The binder covers a mostly helical surface on a nuclear pore complex subunit from an unclassified Bacteroidota bacterium. Two stretches of the target meet there, one running on into a loop, and together they offer exposed leucines among many charged side chains. The binder is a nanobody of 113 residues. All structures and binding outcomes here are computed predictions, with none measured in an experiment.

Target sequence: MDVLNLKGTDDTPTIVLNAEEKVFNISGRSLPEDAASFYNPVLTWLDDFATTQSGVAMKFEVKLEYFNTASSKLLLDIFSKLESINSNNGNSVNLEWYYEDDDEDMMEAGEEYSELVELNFTLKQY

Starting nanobody: DVQLVESGGGLVQPGGSLRLSCAASESLSVDTLMAWYRQGPGEQRELVAVIFSGGDLYYADSVKGRFTISRDNAKNMVYLLMSNLRPEDTAVYYCNRGKRGPWGQGTQVTVSS

The two are predicted to dock like this:
């Protein structure tokens, strides 16, 4: 599989998806003007992973300082694809959701996502 | 725990419409997350639509543009308006506060000519 490596900006997160090195990370700030266009490469990459990979134990890390409403919908799309990966081809997914010590809103967002999809969410305070 | 009861399912032709209802046994906070799931024959239960605690809406790609989730807090009701129904929408539909609490019996939707 090709590596997806997007360098973050002030308004868009860093994204690294590398199946060979087993690095799956979204980090930074998510305020894209067009969230669907920004995240489409991620969704496409995950679709390709689901059809080409088997037996992978994926640790998927999300460490966002902030995300807007449009991004919140695309994150759920991402988690739904991870749920499918977790259920097929002997793959497994552990999603690590990071939130700052005093960021109750980010903690609550992680809890809401964890209640919506059949994935193992590990909420990590930093 | 709040009990949730689904209703409004039935047999409908392709292209038809149905409105599903989800009745809560007690008043829910206006910020309570509510979701609709469905389970087709021999399939896993899948997420269909969400009202997040902040009021934002989510729809699965398979139903986007055809289904509408809404709530009426005065009546303790959540709805799923389904339009332009297809045979692949055939399933038992469930509402829940995410995956919290026990699942109800659901309401059967069958789309067949």
């Amino acid at each position: 599989m090709d590596v997806l490596n997007l360098k973050g900006t002030d308004d868009t997160p860093t994204i690294v998806l590398n199946a060979e090195e087993k690095v799956f990370n979204i980090s930074g700030r998510s305020l894209p003007e067009d969230a669907a266009s920004f995240y489409n490469p991620v969704l496409t990459w995950l679709d390709d992973f689901a059809t080409t990979q088997s037996g992978v134990a994926m640790k998927f890390e999300v460490k966002l300082e902030y995300f807007n409403t449009a991004s919140s919908k695309l994150l759920l799309d991402i988690f739904s694809k991870l749920e499918s990966i977790n259920s097929n081809n002997g793959n497994s997914v552990n999603l690590e959701w990071y939130y700052e010590d005093d960021d109750e809103d980010m903690m609550e967002a992680g809890e809401e996502y964890s209640e919506l999809v059949e994935l193992n969410f590990t909420l990590k305070q930093y | 725990d709040v009990q949730l009861v689904e209703s409004g399912g039935g047999l409908v032709q392709p292209g038809g419409s149905l409105r599903l209802s989800c009745a809560a046994s007690e008043s829910l906070s206006v910020d309570t997350l509510m979701a609709w799931y469905r389970q087709g024959p021999g399939e896993q239960r899948e997420l269909v639509a969400v009202i997040f605690s902040g009021g934002d809406l989510y729809y699965a790609d398979s139903v986007k543009g055809r289904f509408t989730i809404s709530r009426d807090n005065a009546k303790n009701m959540v709805y799923l308006l389904m339009s332009n129904l297809r045979p692949e929408d055939t399933a038992v539909y469930y509402c829940n506060r995410g995956k919290r609490g026990p699942w109800g019996q659901g309401t059967q939707v069958t789309v067949s000519s």

Numbering runs sequentially along each chain and follows no antibody scheme. Substitutions always refer to the binder, and each trial modifies the parent sequence, meaning the best design so far.

At the outset, binder L33, L47, V50 and F52 gather around target L116, while framework Y37 hydrogen-bonds to its backbone. CDR2 also reaches target L76, D77, E112 and Y113, and CDR3 lies along target E115 to E118.

## Trial 1: S53K/D56S

With S53K/D56S in CDR2, the binder's predicted hold is neither tighter nor looser. S53 hydrogen-bonds to target E112, whereas K53 only grazes it despite the complementary charge. Position 56 remains at the fringe of target T69, and binder L47 loses its packing against target L76. These losses appear tolerable or offset, and the parent sequence stays.

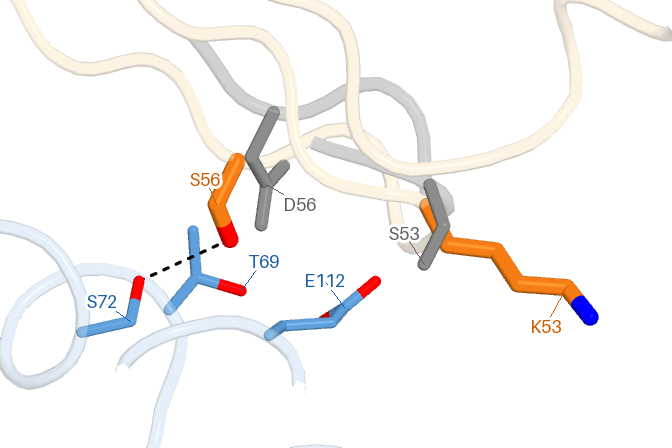
S53K/D56S near target T69, S72 and E112, with old side chains in gray, new ones in orange and target residues in blue. Only one of the repeated predictions is pictured each time, with dashes for its possible hydrogen bonds; the text counts only contacts that most of the models share.

## Trial 2: L33I/D56Y

For L33I/D56Y, predicted binding deteriorates. L33 in CDR1 normally packs against target E112 and L116, while D56 is peripheral. Isoleucine branches closer to the backbone and tyrosine adds bulk, so either could disturb the fit, but the variant has no reliable pose to examine.

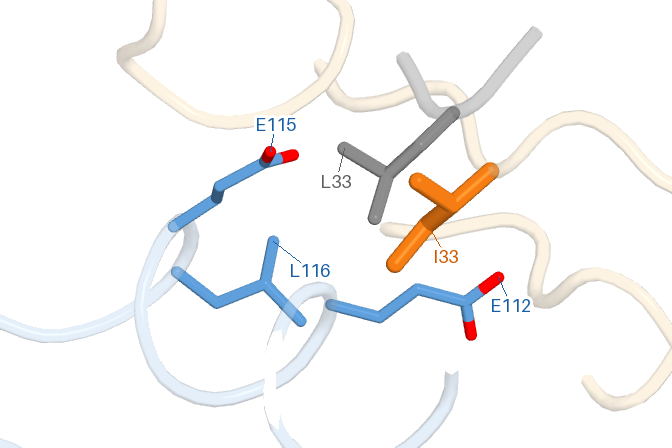
L33I with target E112, E115 and L116.

## Trial 3: A35L/F52L

If the binder undergoes A35L/F52L, its complex is expected to form less readily. A35 in CDR1 just reaches target L116, and F52 in CDR2 spans target L76, Y113 and L116. Losing the ring or crowding position 35 could spoil this hydrophobic cluster, although the modelled arrangement is too uncertain to show which.

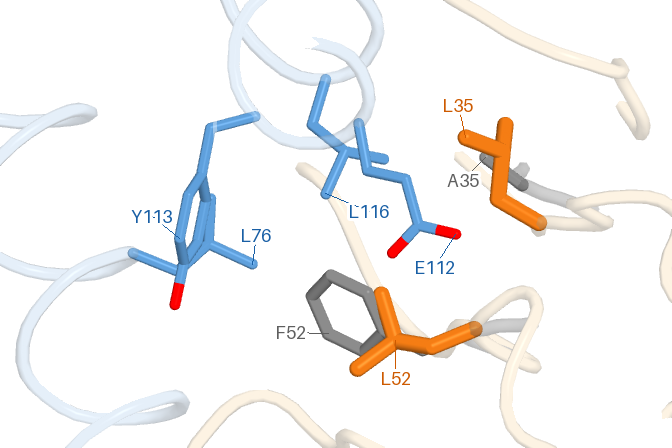
A35L/F52L with target L76, E112, Y113 and L116.

## Trial 4: R100H

The model suggests that R100H in CDR3 leaves the interface about as strong as before. Histidine packs against target E115 just as arginine does, so a full positive charge seems unnecessary here. Without a gain, the substitution is not kept.

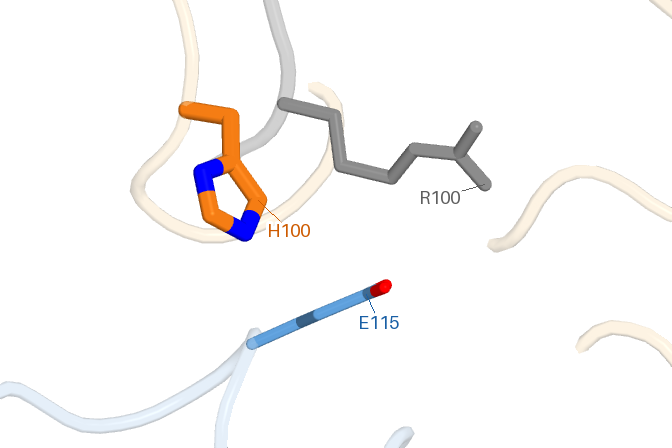
R100H beside target E115.

## Trial 5: L57Y

Taken alone, the L57Y variant may well bind as tightly as the parent sequence, according to the prediction. Both side chains at this CDR2 position merely brush target K73, so the ring probably finds little to pack against. L57 stays.

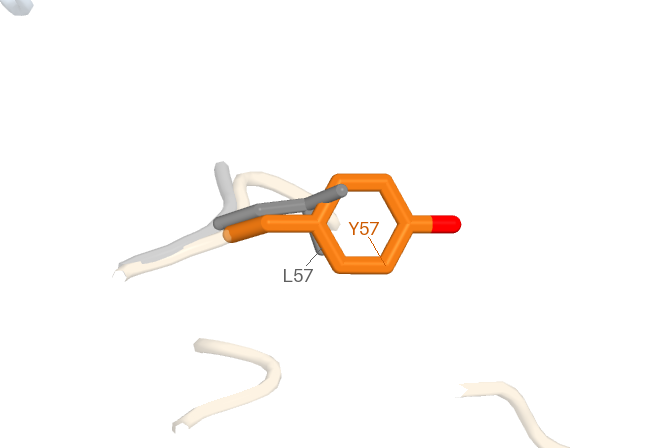
L57Y, with no target residue near enough to draw.

## Trial 6: R100K

For R100K, computed binding is steady. Arginine's packing on target E115 gives way to glancing contacts with S114 and E115, while binder F52 gains contact with target E112. Position 100 again appears tolerant, and the parent sequence is unchanged.

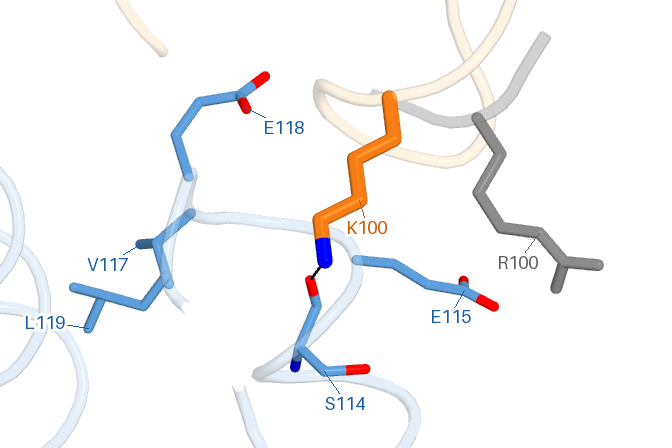
R100K near target S114, E115 and V117, with the old binder superimposed on the new pose.

## Trial 7: L57Q/K99H

L57Q/K99H makes the predicted hold neither tighter nor looser. Q57 remains marginal to target K73. In CDR3, K99 packs on target E115, V117 and E118 and hydrogen-bonds to the V117 backbone. H99 loses that bond and shifts its packing from E115 to L116, but preserves a backbone-to-backbone hydrogen bond with E115. The exchange seems roughly even and is not adopted.

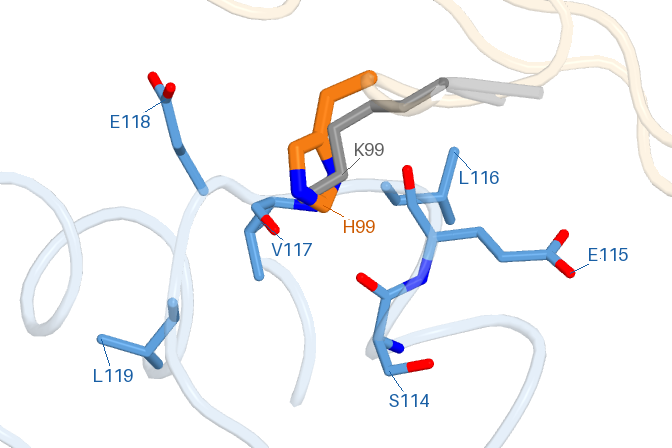
K99H along target S114 to L119.

## Trial 8: Y58D

With Y58D, binding is predicted to deteriorate. Y58 in CDR2 packs on target L76 and hydrogen-bonds to D77. No dependable pose emerges for the variant, but aspartate plausibly costs twice: it removes the aromatic surface and brings a negative charge toward target D77.

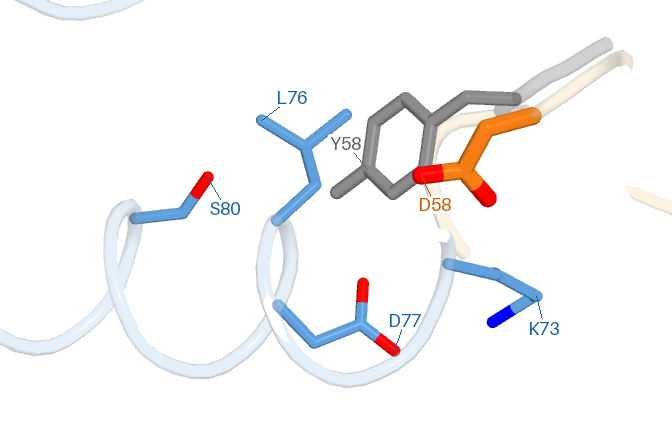
Y58D with target K73, L76, D77 and S80.

## Trial 9: S53F

After S53F, the complex is expected to form less readily. Phenylalanine lacks the hydroxyl with which serine can hydrogen-bond to target E112. Lysine also gives up that bond in trial 1 without a net penalty, so the rigid, nonpolar ring may be the greater problem. The uncertain pose leaves this unconfirmed.

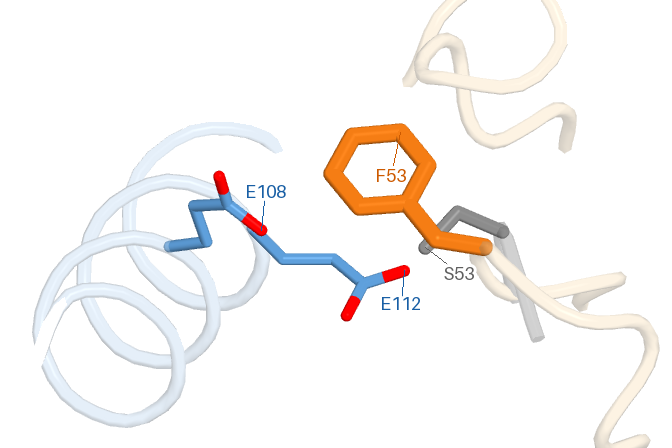
S53F near target E108 and E112.

## Trial 10: Y58W/K99R

The model indicates that Y58W/K99R greatly strengthens the interface. W58 preserves tyrosine's contacts with target L76 and D77, and adds packing on K73 and a hydrogen bond to its backbone. R99 gives up the hydrogen bond to target V117 but adds packing on L116 and a salt bridge with E118.

Both larger side chains combine broad surfaces with hydrogen-bond donors, which probably suits this mixed hydrophobic and acidic site. Their shares of the gain cannot be separated. The pair enters the parent sequence.

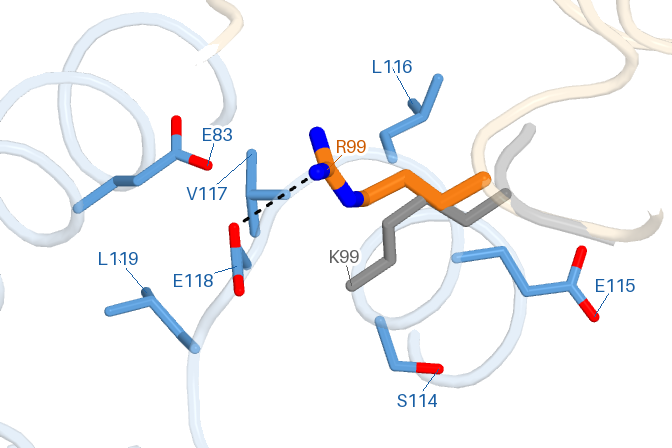
K99R with target E83 and S114 to L119.

## Trial 11: A35L/Y59H

The A35L/Y59H variant is predicted to bind less tightly than the new parent sequence. Leucine still only grazes target L116, and H59 in CDR2 loses tyrosine's faint contact with D77. Binder S53 even gains a backbone hydrogen bond to target E112, so the contacts explain little. Both unfavorable trials containing A35L carry a second substitution, which leaves its role unproven.

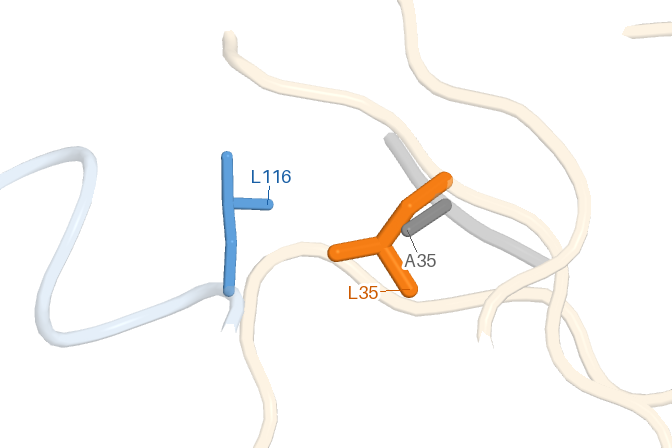
A35L beside target L116.

## Trial 12: L33F/W58Y

For L33F/W58Y, computed binding is much lower. F33 extends its packing to target E115. Y58 retains the hydrogen bond to target D77 but loses the one to the K73 backbone, although binder L57 gains a bond to K73. Meanwhile, binder F52 loses contact with target L76 and Y113. A bulkier residue 33 may displace the central cluster, and the smaller ring at 58 may add to the cost.

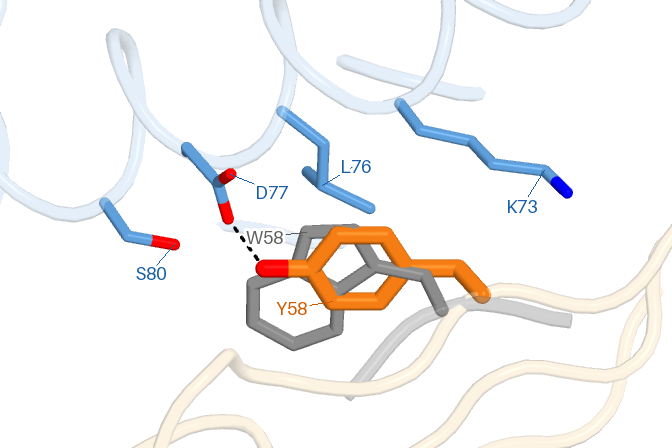
W58Y with target K73, L76, D77 and S80.

## Trial 13: S53Y/G98K

S53Y/G98K makes the predicted hold far looser. Y53 loses the hydrogen bond to target E112. In CDR3, G98 lightly touches target E115 and L116, whereas K98 grazes only E115, and binder F52 loses its packing on target Y113. The result echoes S53F, though replacing glycine may also restrict the loop's shape.

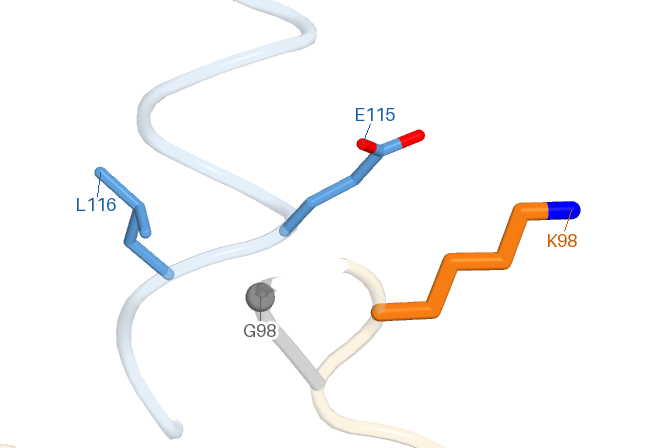
G98K near target E115 and L116.

## Trial 14: D56E/R99W

With D56E/R99W, predicted binding improves. D56 packs on target T69 in this parent sequence, and E56 does likewise. W99 gives up the salt bridge with target E118, keeps the backbone bond with E115 and the packing along E115 to E118, and adds hydrogen bonds to the backbones of S114 and V117.

Fitting the target's backbone may therefore matter more here than matching its charge, although E56 could contribute too. Both substitutions are carried forward.

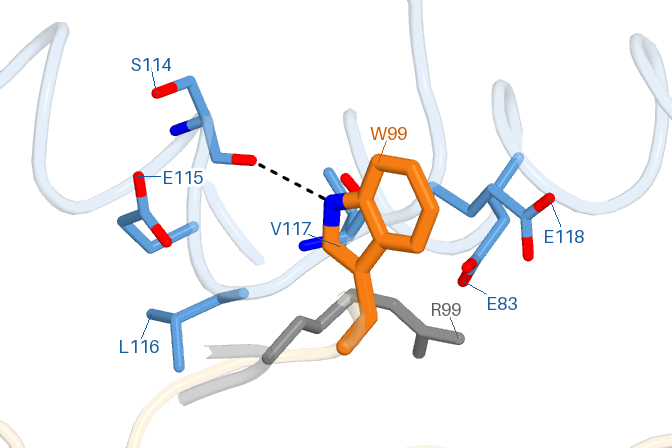
R99W with target E83 and S114 to E118.

## Trial 15: M34L

If the binder undergoes M34L, the complex is expected to form more readily. Neither residue at this CDR1 position makes a lasting contact with the target. However, binder E56 now forms a salt bridge with target K73, and the backbone of binder L57 hydrogen-bonds to that same lysine. Residue 34 typically points into the nanobody core, so repacking there may adjust CDR2 indirectly. L34 joins the parent sequence.

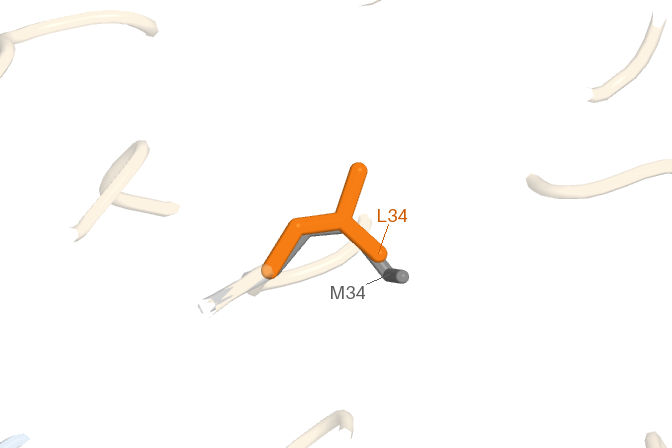
M34L, with no target residue close enough to show.

## Trial 16: E56P/R97K

In the model, E56P/R97K greatly weakens the interface. P56 loses both the packing on target T69 and the salt bridge with K73, and the backbone bond from binder L57 also disappears. K97 in CDR3 gains only a faint contact with target E115. Proline's lack of charge and constrained backbone offer a likely explanation, but R97K is not tested separately.

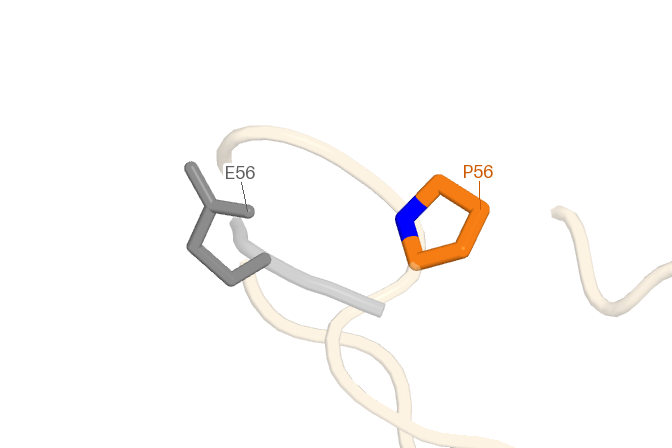
E56P, with the old binder superimposed on the new pose and no target residue within drawing range.

## Trial 17: S53K/W99Y

The S53K/W99Y variant is predicted to bind far less tightly than the parent sequence. S53 now engages target E112 through both backbone and side chain; K53 keeps the backbone bond but replaces the other with packing. Y99 retains the backbone bond with target E115, yet loses the hydrogen bonds to S114 and V117 and the packing on E115 and L116. Tyrosine appears an incomplete replacement for tryptophan, though K53 may share the cost.

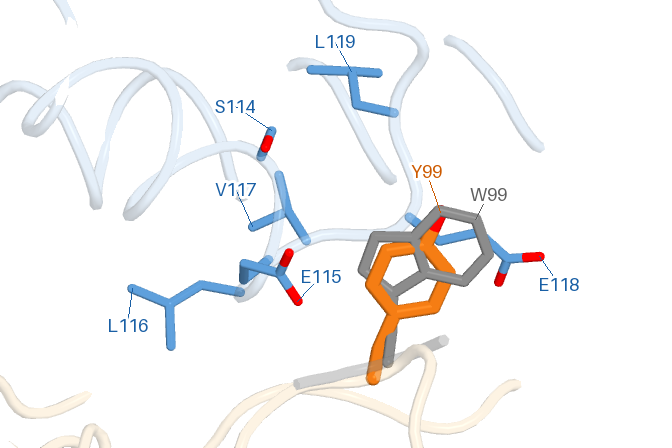
W99Y along target S114 to L119.

## Trial 18: S53T/Y59R

For S53T/Y59R, computed binding is lower. T53 preserves serine's hydrogen bonding to target E112 and adds packing, while R59, like tyrosine, scarcely reaches target D77. The contacts do not account for the decline, and neither substitution is kept.

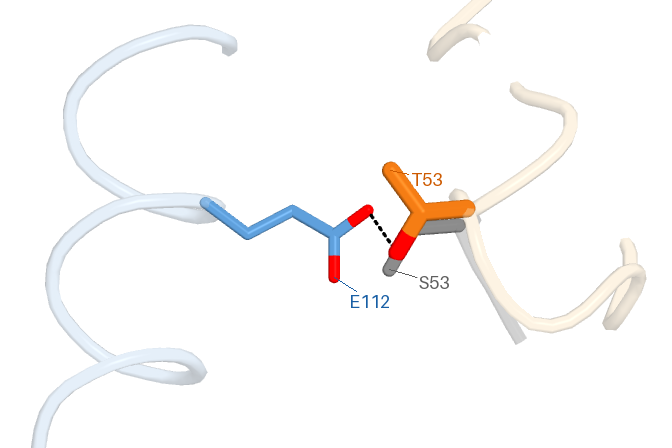
S53T beside target E112.

## The resulting design

The best design is that of trial 15, which carries M34L/D56E/Y58W/K99W relative to the start. It is predicted to bind far better than the starting nanobody, and its interface is modelled with confidence.

Final sequence: DVQLVESGGGLVQPGGSLRLSCAASESLSVDTLLAWYRQGPGEQRELVAVIFSGGELWYADSVKGRFTISRDNAKNMVYLLMSNLRPEDTAVYYCNRGWRGPWGQGTQVTVSS

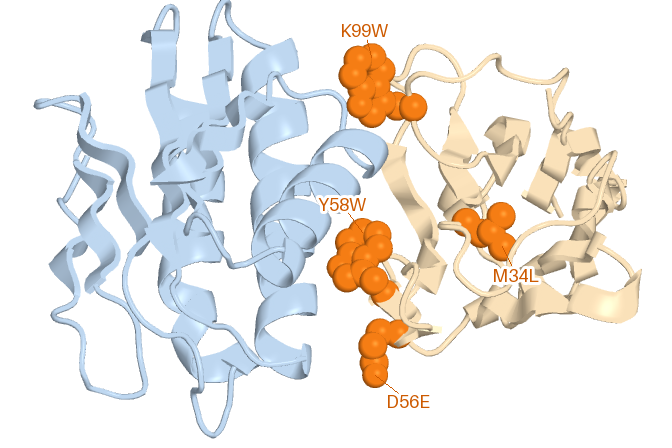
The whole final complex, with the target in pale blue, the binder in pale orange and side chains that differ from the start as orange spheres.

## What the target wants

The predictions favor a hydrophobic center around target L76 and L116, supplied by binder L33, L47, V50 and F52, with Y37 hydrogen-bonding to the L116 backbone. Tryptophans flank it, offering both packing and hydrogen bonds: W58 against target K73, L76 and D77, and W99 along target S114 to E118.

At the edges, they favor a small serine at binder position 53 facing target E112, and glutamate at 56 facing target K73, apparently supported by L34. Binder positions 57 and 100 tolerate the replacements tried without benefiting from them.

The clearest things to avoid are aspartate at binder position 58 and an aromatic ring at 53. Paired substitutions also argue, less directly, against proline at 56, tyrosine in place of either tryptophan, and changes at 33, 35, 52, 59 or 98. Although the site is acidic, added positive charge alone does not reliably improve predicted binding; close packing and well-placed hydrogen bonds appear to matter more.